A loop phenylalanine, set among acidic side chains and near a hydrophobic patch, marks the site on the DUF6881 domain-containing protein that this antibody Fv is modelled to engage. All structures and binding effects are computed predictions, with no experimental measurement behind them.

Target sequence: MRYLKTHWHHDHPDEPVLIYSEIDADRAETRKVEVYRDGRHDWADERESTGSTFLAEVDMPDDEEFAAIAADPEFSPEWIERAEFEQAWAKARER

Starting design: VH: QVQLVQSGAEVKKPGASVKVSCKAFGYGSIFDVYHWVRQAPGQGLEWVGWILLGIRSTNYAQKFQGRVTMTRDTSISTAYMELSRLRSDDTAVYYCARRHLIRQKQAIWGQGTMVTVSS VL: DIQMTQSPSSVSASVGDRVTIACRASESSSYSLNWYQQRPGKAPQLLIYAAKTLQSGVPSRFSGSGSGTDFTLTINSLQPEDFATYYCQQPYRKTPTFGGGTKLEIK

Predicted starting complex, target first:
């Protein structure tokens, strides 16, 4: 399992500003948390989701694709530890 | 503002190959995902495959495995689909559609390319 | 593969009518359930994603509902521009699949 945190830099109220992804060895997204500017957390796993959140429809990035995302000033991606993902996940599920 | 323009109609004989292009006009991203979808005359939509532009990651529908190749040229903002060993039931309009790996709510379609396979 | 079964295959209706189109997936997933509209001679356009969220610019007379395996597109108070073919789609990254389509025709 790998854990990706993506900051999305924009001013739209209806798009998330932080996206947390749990990624398996097959590059599938298995859990997701989307955090909006107003503090709303939506989440998805392989069975359930909230709001407009859904699991990725293509393979999640490898290291080469990560470098390409990091070069785009609209996004700031970061590989994180499981503990940081689980904090975001737990917060999203408390609602 | 952003437009996908596909190559023109093609007439091919059985056994030949066709290569359809899909050029993005306006701004684009190396995170763009290009889907190819076809529609035979009077029929529904059929997914052919996708290509993720970062490292040419591809996924093809099982039906087309071994006959389809999807490529890209990021320097000219163009995606390609090549279908080989054509048969008459490959006659269809072939669409490209673009989504973004992260801005997943965007969906932009090309105008379609008619490919006719006849002897 | 997740197969999408759409019903009805066609429907005749009048301007102002309420129409409901059903889509059933062969198995449940948390991938987006998309609805596309295709007007004659045109490319498909995304209408609804995540089962119930309208794409930007889509009139509020369209709505989507459902979860798991059973999904519905509803058009309230049909307009002349709504006569088109509608497709549901599940976009699972290994095998995206479309429903067979529902042709909505003017009565």
């Amino acid at each position: 399992m790998r854990y990706l945190k993506t900051h999305w830099h924009h001013d739209h109220p209806d798009e998330p500003v932080l996206i947390y992804s749990e990624i398996d060895a097959d590059r599938a997204e298995t859990r997701k948390v989307e955090v909006y500017r107003d503090g709303r957390h939506d989440w998805a796993d392989e069975r359930e989701s909230t709001g407009s959140t859904f699991l990725a429809e293509v393979d999640m990035p490898d290291d080469e694709e990560f470098a390409a995302i990091a070069a785009d000033p609209e996004f700031s991606p970061e590989w994180i530890e499981r503990a940081e993902f689980e904090q975001a996940w737990a917060k999203a599920r408390e609602r | 503002q952003v437009q996908l323009v596909q190559s023109g109609a093609e007439v091919k004989k059985p056994g030949a190959s066709v290569k359809v292009s899909c050029k993005a006009f306006g701004y684009g991203s190396i995170f763009d995902v290009y889907h190819w979808v076809r529609q035979a005359p009077g029929q529904g939509l059929e997914w052919v495959g996708w290509i993720l532009l970062g490292i040419r990651s591809t996924n093809y529908a099982q039906k087309f495995q071994g006959r389809v190749t999807m490529t890209r040229d990021t320097s000219i903002s163009t995606a390609y689909m090549e279908l080989s060993r054509l048969r008459s039931d490959d006659t269809a309009v072939y669409y490209c559609a673009r989504r973004h790996l992260i801005r997943q709510k965007q969906a932009i379609w090309g105008q379609g390319t008619m490919v006719t396979v006849s002897s | 593969d997740i197969q999408m079964t759409q019903s009805p295959s066609s429907v005749s209706a009048s301007v102002g009518d309420r129409v409901t189109i059903a889509c059933r997936a062969s198995e449940s997933s948390s991938y987006s359930l998309n609805w596309y509209q295709q007007r004659p001679g045109k490319a498909p356009q995304l209408l609804i994603y995540a089962a119930k969220t309208l794409q930007s610019g889509v009139p509020s007379r369209f709505s989507g509902s459902g979860s798991g395996t059973d999904f519905t597109l509803t058009i309230n108070s049909l307009q002349p521009e709504d006569f088109a073919t509608y497709y549901c789609q599940q976009p699972y990254r290994k095998t995206p699949t479309f429903g067979g389509g529902t042709k909505l025709e003017i009565k």

Antibody residues are labelled HC (heavy chain) or LC (light chain) and numbered sequentially along each chain. Unlabelled residues belong to the target. The template is the best design so far.

## Variant 1

Following mutation of LC serine 29 to alanine, LC serine 32 to aspartate and LC asparagine 34 to aspartate, the complex is predicted to be less stable. In the template, LC Ser32 lies against Phe54, while LC Ser29 grazes Glu46 and LC Asn34 grazes Glu57. The variant has no reliable pose, but added negative charge plausibly suits this acidic surface poorly. The template stands.

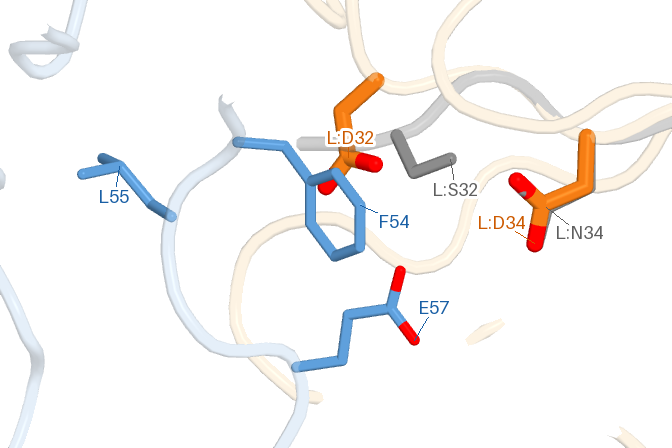
LC Asp32 and LC Asp34 are overlaid on the template pose near Phe54, Leu55 and Glu57, with old side chains gray, new ones orange and target residues blue. These views use one predicted model apiece and draw its polar contacts as dashes; only those that persist from model to model count as bonds in the text.

## Variant 2

Mutating HC lysine 105 to serine, LC serine 30 to valine and LC threonine 53 to phenylalanine reduces predicted binding. In the template, which is retained, HC Lys105 forms a salt bridge with Glu15, LC Ser30 hydrogen-bonds to the Asp45 and Arg47 backbone, and LC Thr53 touches Ser52. Losing the charge pair may contribute, although the new geometry is uncertain.

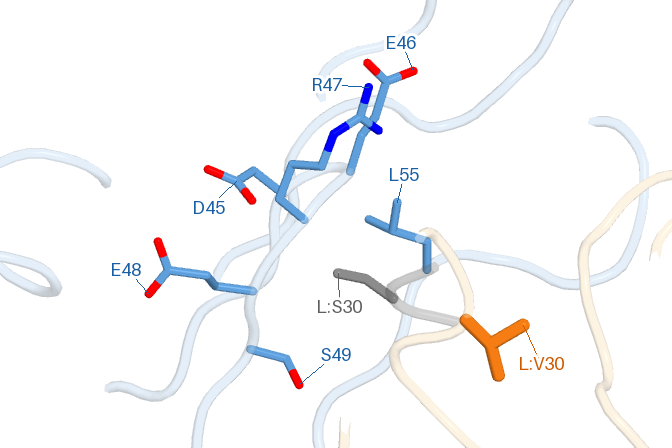
LC serine 30 to valine is overlaid on the template pose beside Asp45 through Ser49 and Leu55.

## Variant 3

With HC isoleucine 102 to valine and HC glutamine 104 to tyrosine, the modelled binder appears to bind less tightly. Both positions keep their packing partners, Phe75 and Phe54 respectively, but the tyrosine lacks the glutamine's hydrogen bond to Lys32. That loss or the smaller valine may be responsible, and neither mutation is kept.

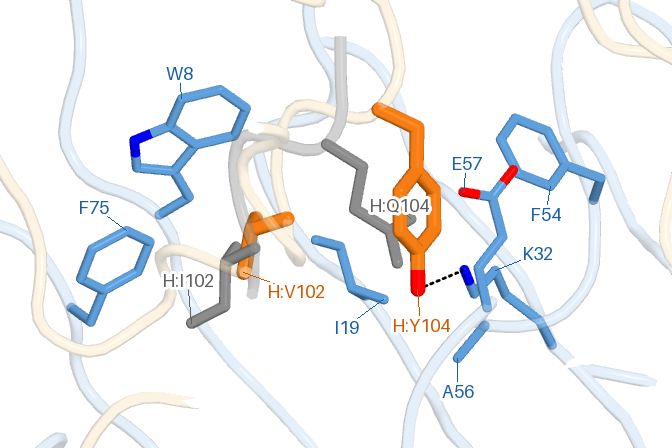
The new HC Val102 and HC Tyr104 appear with Lys32, Phe54 and Phe75.

## Variant 4

The variant with HC phenylalanine 31 to tryptophan, HC serine 57 to aspartate and HC arginine 103 to aspartate is a stronger predicted binder and becomes the template. HC Asp57 gains a salt bridge to Arg27, which the serine only brushes. Elsewhere, HC Leu53 now meets Glu65 and LC Ala50 meets Phe54.

Other changes look unfavorable. HC Trp31 retains only Ile69 from a patch that includes Ala68, Asp72 and Phe75. HC Asp103 stays against Trp8 but gives up the Glu74 salt bridge and sits near Glu15. HC Asp57 also faces like charges in Asp59 and Glu65, and HC Gln104 releases Lys32. The contacts explain the gain only partly.

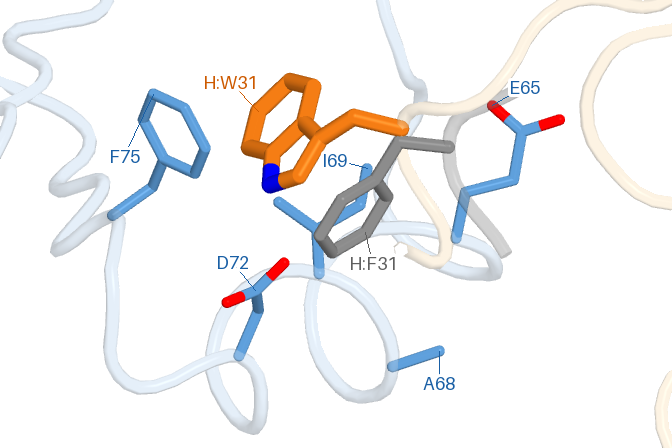
HC phenylalanine 31 to tryptophan is shown with Ala68, Ile69, Asp72 and Phe75.

## Variant 5

Carrying HC serine 29 to glycine and HC isoleucine 30 to arginine, the binder is predicted to bind far more weakly than the template, which stays. HC Ser29 hydrogen-bonds to Asp72, and HC Ile30 rests on Ala68. The variant cannot be placed reliably. Removing the hydroxyl or putting a charge at a nonpolar contact could each be costly.

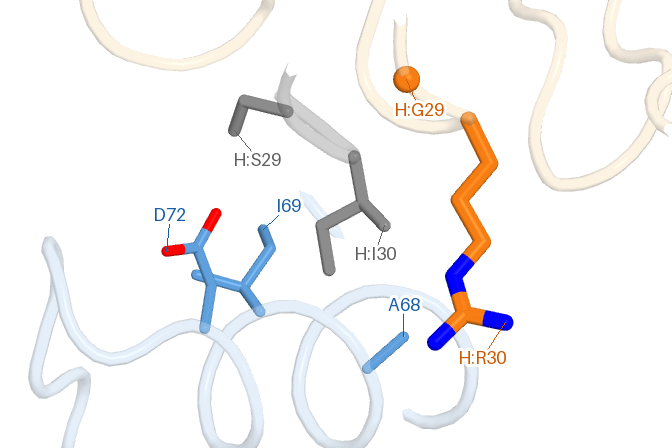
The HC Gly29 and HC Arg30 mutations appear with Ala68, Ile69 and Asp72.

## Variant 6

With HC leucine 53 to methionine, LC serine 30 to glutamate and LC alanine 50 to phenylalanine, computed affinity decreases sharply. The template places HC Leu53 against Glu65, LC Ala50 against Phe54, and LC Ser30 in hydrogen bonds with the backbone of Asp45, Arg47 and Glu48. Repulsion from this acidic loop or crowding at Phe54 is plausible, though no dependable pose confirms either. The mutations are dropped.

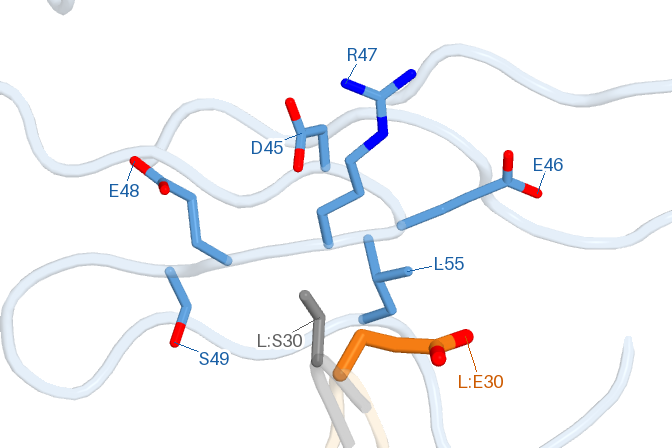
LC serine 30 to glutamate is superimposed on the template pose beside Asp45 through Ser49.

## Variant 7

Following HC valine 33 to tyrosine, LC serine 28 to glutamine and LC serine 30 to arginine, the modelled complex is much less stable. HC Val33 contacts Val58, LC Ser30 sits against the Asp45 loop, and LC Ser28 has no consistent partner. The larger replacements may not fit, but their arrangement is unresolved. The template is unchanged.

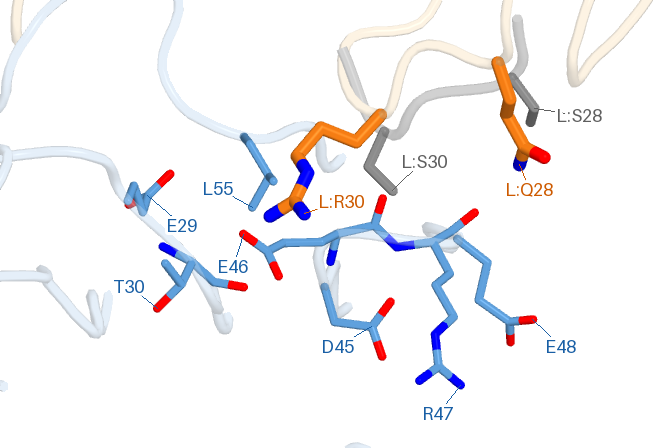
The new LC Gln28 and LC Arg30 are overlaid on the template pose with Glu29, Thr30 and Asp45 through Glu48.

## Variant 8

Mutating LC serine 30 to valine and LC lysine 94 to arginine boosts predicted binding, and both are carried forward. Whereas the lysine only skims Asp26 and Asp59, LC Arg94 forms salt bridges with both and hydrogen-bonds to the Asp26 backbone, as its broad guanidinium group allows. LC Val30 gives up the serine's loop contacts, and LC Ser32 loosens from Phe54.

Meanwhile, HC Trp31 and HC Gln104 gain hydrogen bonds to the backbone of Ile69 and Phe54 respectively, and HC Ile102 reaches Ile19. The gain may reflect this wider resettling as well as the arginine. It also suggests that the valine need not be the cause of the decline in variant 2.

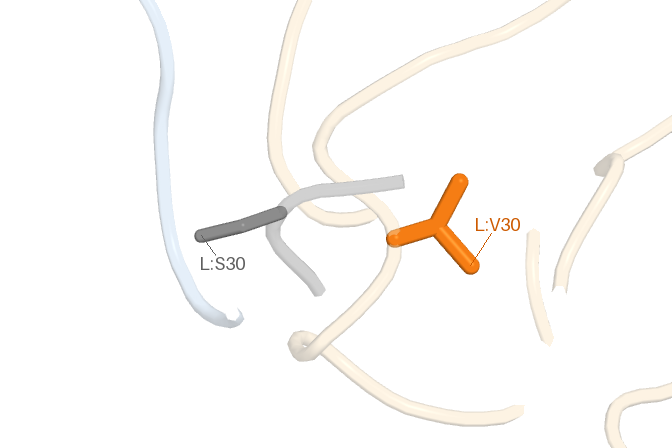
LC serine 30 to valine is shown with the old binder laid onto the new pose and no target residue close enough to draw.

## Variant 9

The variant with HC aspartate 103 to glycine, HC lysine 105 to phenylalanine and LC serine 32 to threonine is a far weaker predicted binder and is set aside. It removes the side chains that touch Trp8 and pair with Glu15, whereas LC Ser32 is only marginally near Phe54. No clear pose emerges, but as in variant 2, losing HC Lys105 is a possible cause.

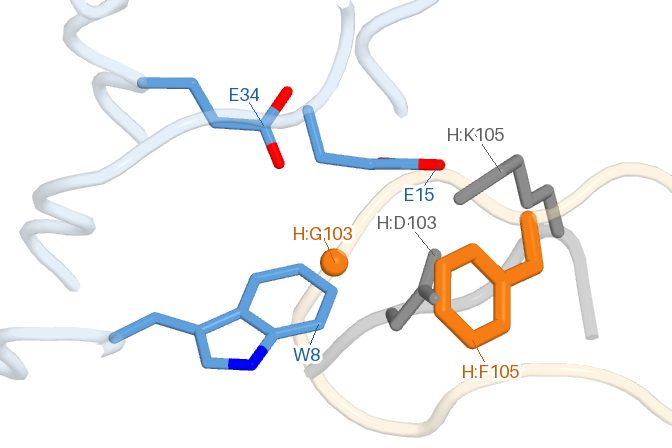
The HC Gly103 and HC Phe105 mutations appear with Trp8, Glu15 and Glu34.

## Variant 10

Given HC tryptophan 31 to phenylalanine, HC leucine 101 to isoleucine and LC threonine 53 to phenylalanine, the binder is expected to bind far more weakly, so the template remains. HC Phe31 keeps Ile69 and Phe75 but loses Asp72, Pro77 and the hydrogen bond to the Ile69 backbone, for which its ring has no donor. HC Ile101 extends from Pro61 to Val58 and Met60, and LC Phe53 from Ser52 to Gly51. These additions apparently fail to offset the losses, which include HC Gln104 contacts with Leu55 and Ala56, and LC Tyr49 packing against Phe54.

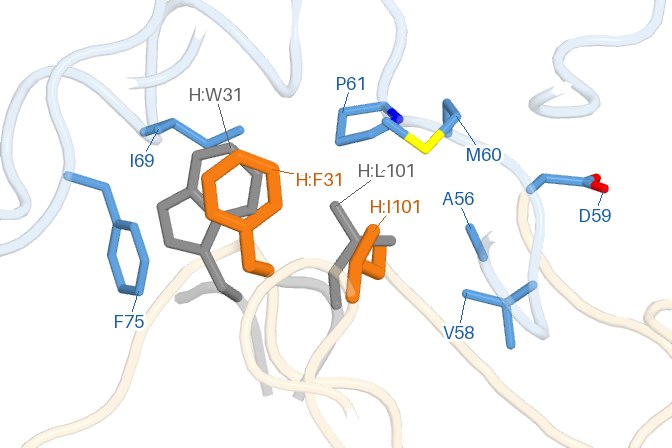
The new HC Phe31 and HC Ile101 appear with Val58, Met60, Pro61, Ile69 and Phe75.

## Variant 11

With HC tryptophan 31 to threonine, HC arginine 56 to histidine and LC proline 91 to arginine, predicted affinity falls steeply. Threonine is probably too small to span Ile69, Asp72, Phe75 and Pro77, and a mostly neutral histidine would poorly replace the salt bridge to Glu64. LC Pro91 lies against Glu57 in the template. The variant's placement is uncertain, and it is not pursued.

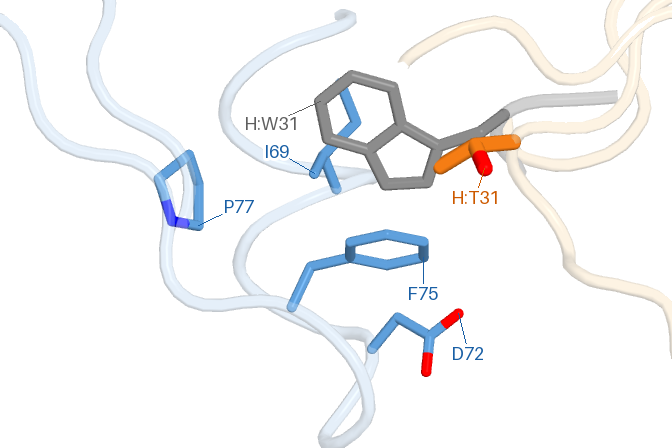
HC tryptophan 31 to threonine is shown with Ile69, Asp72, Phe75 and Pro77.

## Variant 12

Following HC isoleucine 30 to phenylalanine, LC threonine 53 to serine and LC arginine 93 to lysine, the complex is computed to be more stable, and this variant becomes the template. HC Phe30 offers a larger nonpolar face to the same Ala68 and Ile69. LC Ser53 scarcely reaches Ser52, and LC Lys93 abandons the arginine's packing and its salt bridges to Asp26 and Asp59.

Elsewhere, HC Trp31 and HC Ile102 gain Thr6, and LC Tyr31 hydrogen-bonds to the Asp45 backbone, while some contacts with Leu55 and Ala56 disappear. Better heavy-chain packing may outweigh the losses, but no single mutation can be credited.

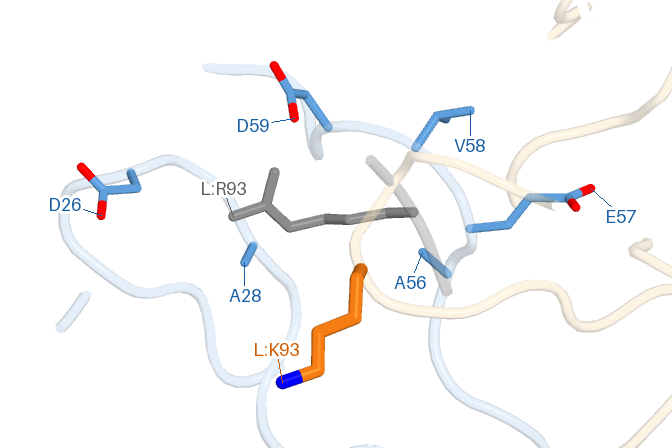
LC arginine 93 to lysine is shown with Asp26, Ala28 and Ala56 through Asp59.

## Variant 13

Mutating HC aspartate 103 to arginine, LC tyrosine 31 to lysine and LC serine 32 to alanine greatly reduces predicted binding. In the template, which is kept, LC Tyr31 lies along Glu46 through Ser49 and Phe54 and hydrogen-bonds to the Asp45 and Leu55 backbone. HC Asp103 touches Trp8 near Glu15, and LC Ser32 grazes Phe54. The pose is unresolved, but added positive charge apparently cannot replace the tyrosine's fit.

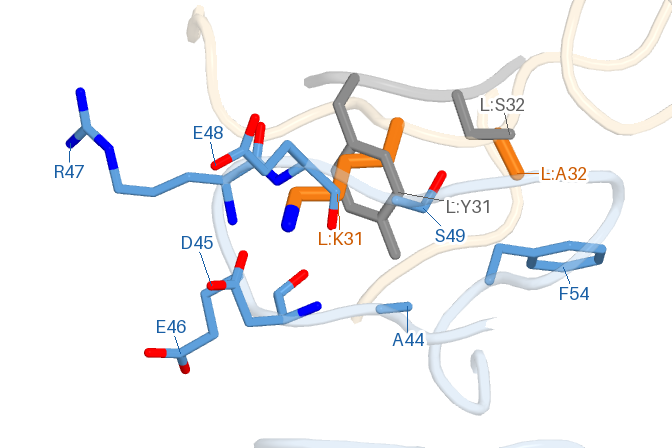
The new LC Lys31 and LC Ala32 are overlaid on the template pose with Ala44 through Ser49 and Phe54.

## Variant 14

The variant with HC histidine 35 to asparagine, HC arginine 99 to histidine and HC leucine 101 to isoleucine is a much weaker predicted binder and is discarded. HC Arg99 pairs with Glu57, HC Leu101 rests on Met60 and Pro61, and HC His35 skims Glu57 and Val58. Loss of the salt bridge or altered side-chain branching may matter, though no trustworthy pose distinguishes them.

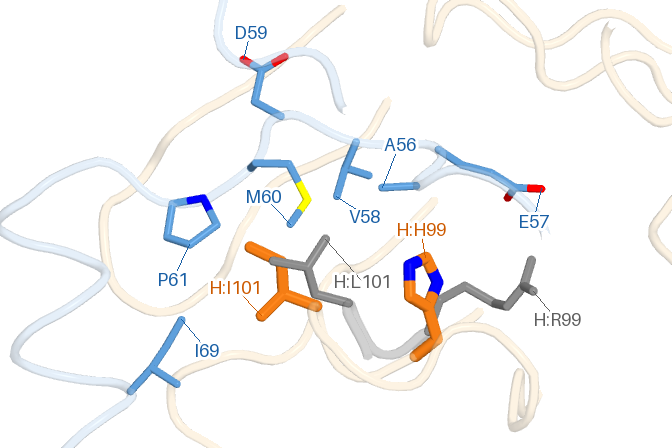
The HC His99 and HC Ile101 mutations appear with Ala56 through Pro61 and Ile69.

## Variant 15

Bearing HC tryptophan 31 to phenylalanine and LC tyrosine 31 to lysine, the modelled binder appears to bind far less tightly. The original rings combine broad packing with backbone hydrogen bonds, around Ile69 and Asp45 respectively. The variant lacks a settled pose, and both anchors are plausibly weakened. The template holds.

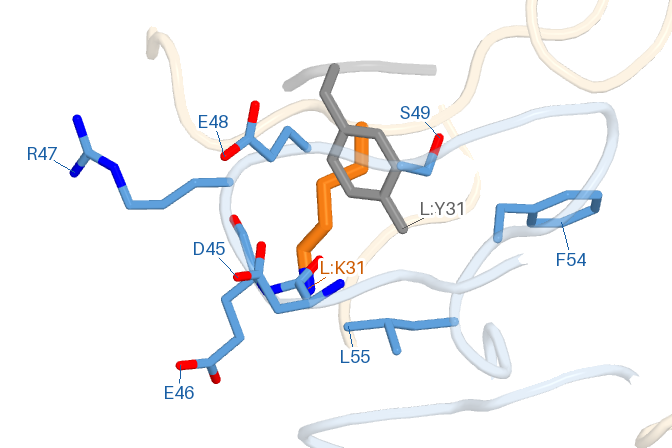
LC tyrosine 31 to lysine is overlaid on the template pose near Asp45 through Ser49, Phe54 and Leu55.

## Variant 16

With HC isoleucine 55 to leucine, HC aspartate 103 to arginine and LC tyrosine 31 to lysine, computed affinity decreases greatly, leaving the template in place. HC Ile55 has no persistent contact, HC Asp103 adjoins Trp8, and LC Tyr31 lines the Asp45 loop. The new contacts are undetermined. Loss of the tyrosine, shared with variants 13 and 15, is the simplest explanation, although it is never tested alone.

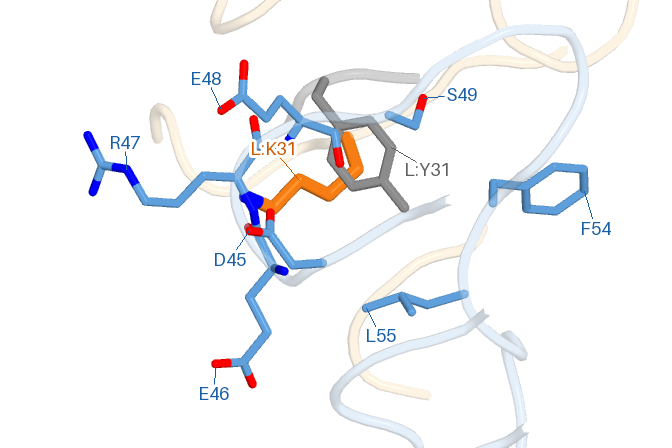
LC tyrosine 31 to lysine is superimposed on the template pose beside the Asp45 loop, Phe54 and Leu55.

## Overall design

Variant 12 is the best design, with far better predicted binding than the start. It combines the mutations of variants 4, 8 and 12.

Final sequence: VH: QVQLVQSGAEVKKPGASVKVSCKAFGYGSFWDVYHWVRQAPGQGLEWVGWILLGIRDTNYAQKFQGRVTMTRDTSISTAYMELSRLRSDDTAVYYCARRHLIDQKQAIWGQGTMVTVSS VL: DIQMTQSPSSVSASVGDRVTIACRASESSVYSLNWYQQRPGKAPQLLIYAAKSLQSGVPSRFSGSGSGTDFTLTINSLQPEDFATYYCQQPYKRTPTFGGGTKLEIK

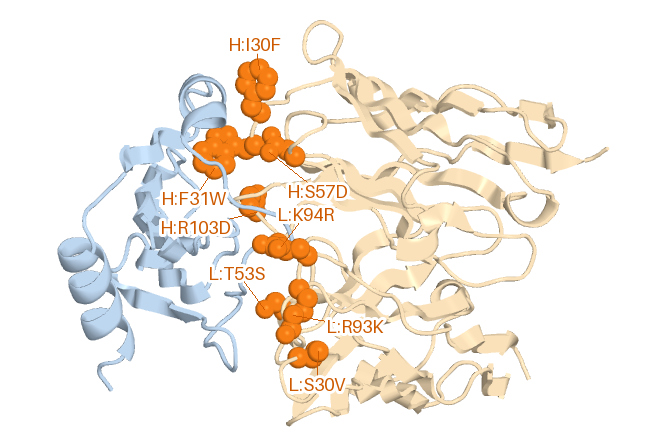
The whole final complex shows the target in pale blue and the binder in pale orange, with side chains that differ from the start as orange spheres.

The predictions favor aromatic side chains that also donate hydrogen bonds: HC Trp31 at Ile69 and Phe75, and LC Tyr31 along the Asp45 loop. Nonpolar HC Phe30, HC Val33, HC Leu101 and HC Ile102 cover the hydrophobic surface, while HC Gln104 and compact LC Ala50 and LC Pro91 surround Phe54. Basic HC Arg56, HC Arg99, HC Lys105 and LC Arg94 pair with Glu64, Glu57, Glu15 and Asp59 respectively. HC Asp57 meets Arg27, and HC Ser29 hydrogen-bonds to Asp72.

The predictions disfavor shrinking the aromatic anchors, removing the heavy-chain salt bridges to Glu15, Glu57 or Glu64, adding acids to the first LC binding loop, and placing long charged side chains at LC position 30. Because the mutations come in groups, these preferences are inferences, but they suggest that positive charge helps on this acidic target only where the side chain also fits.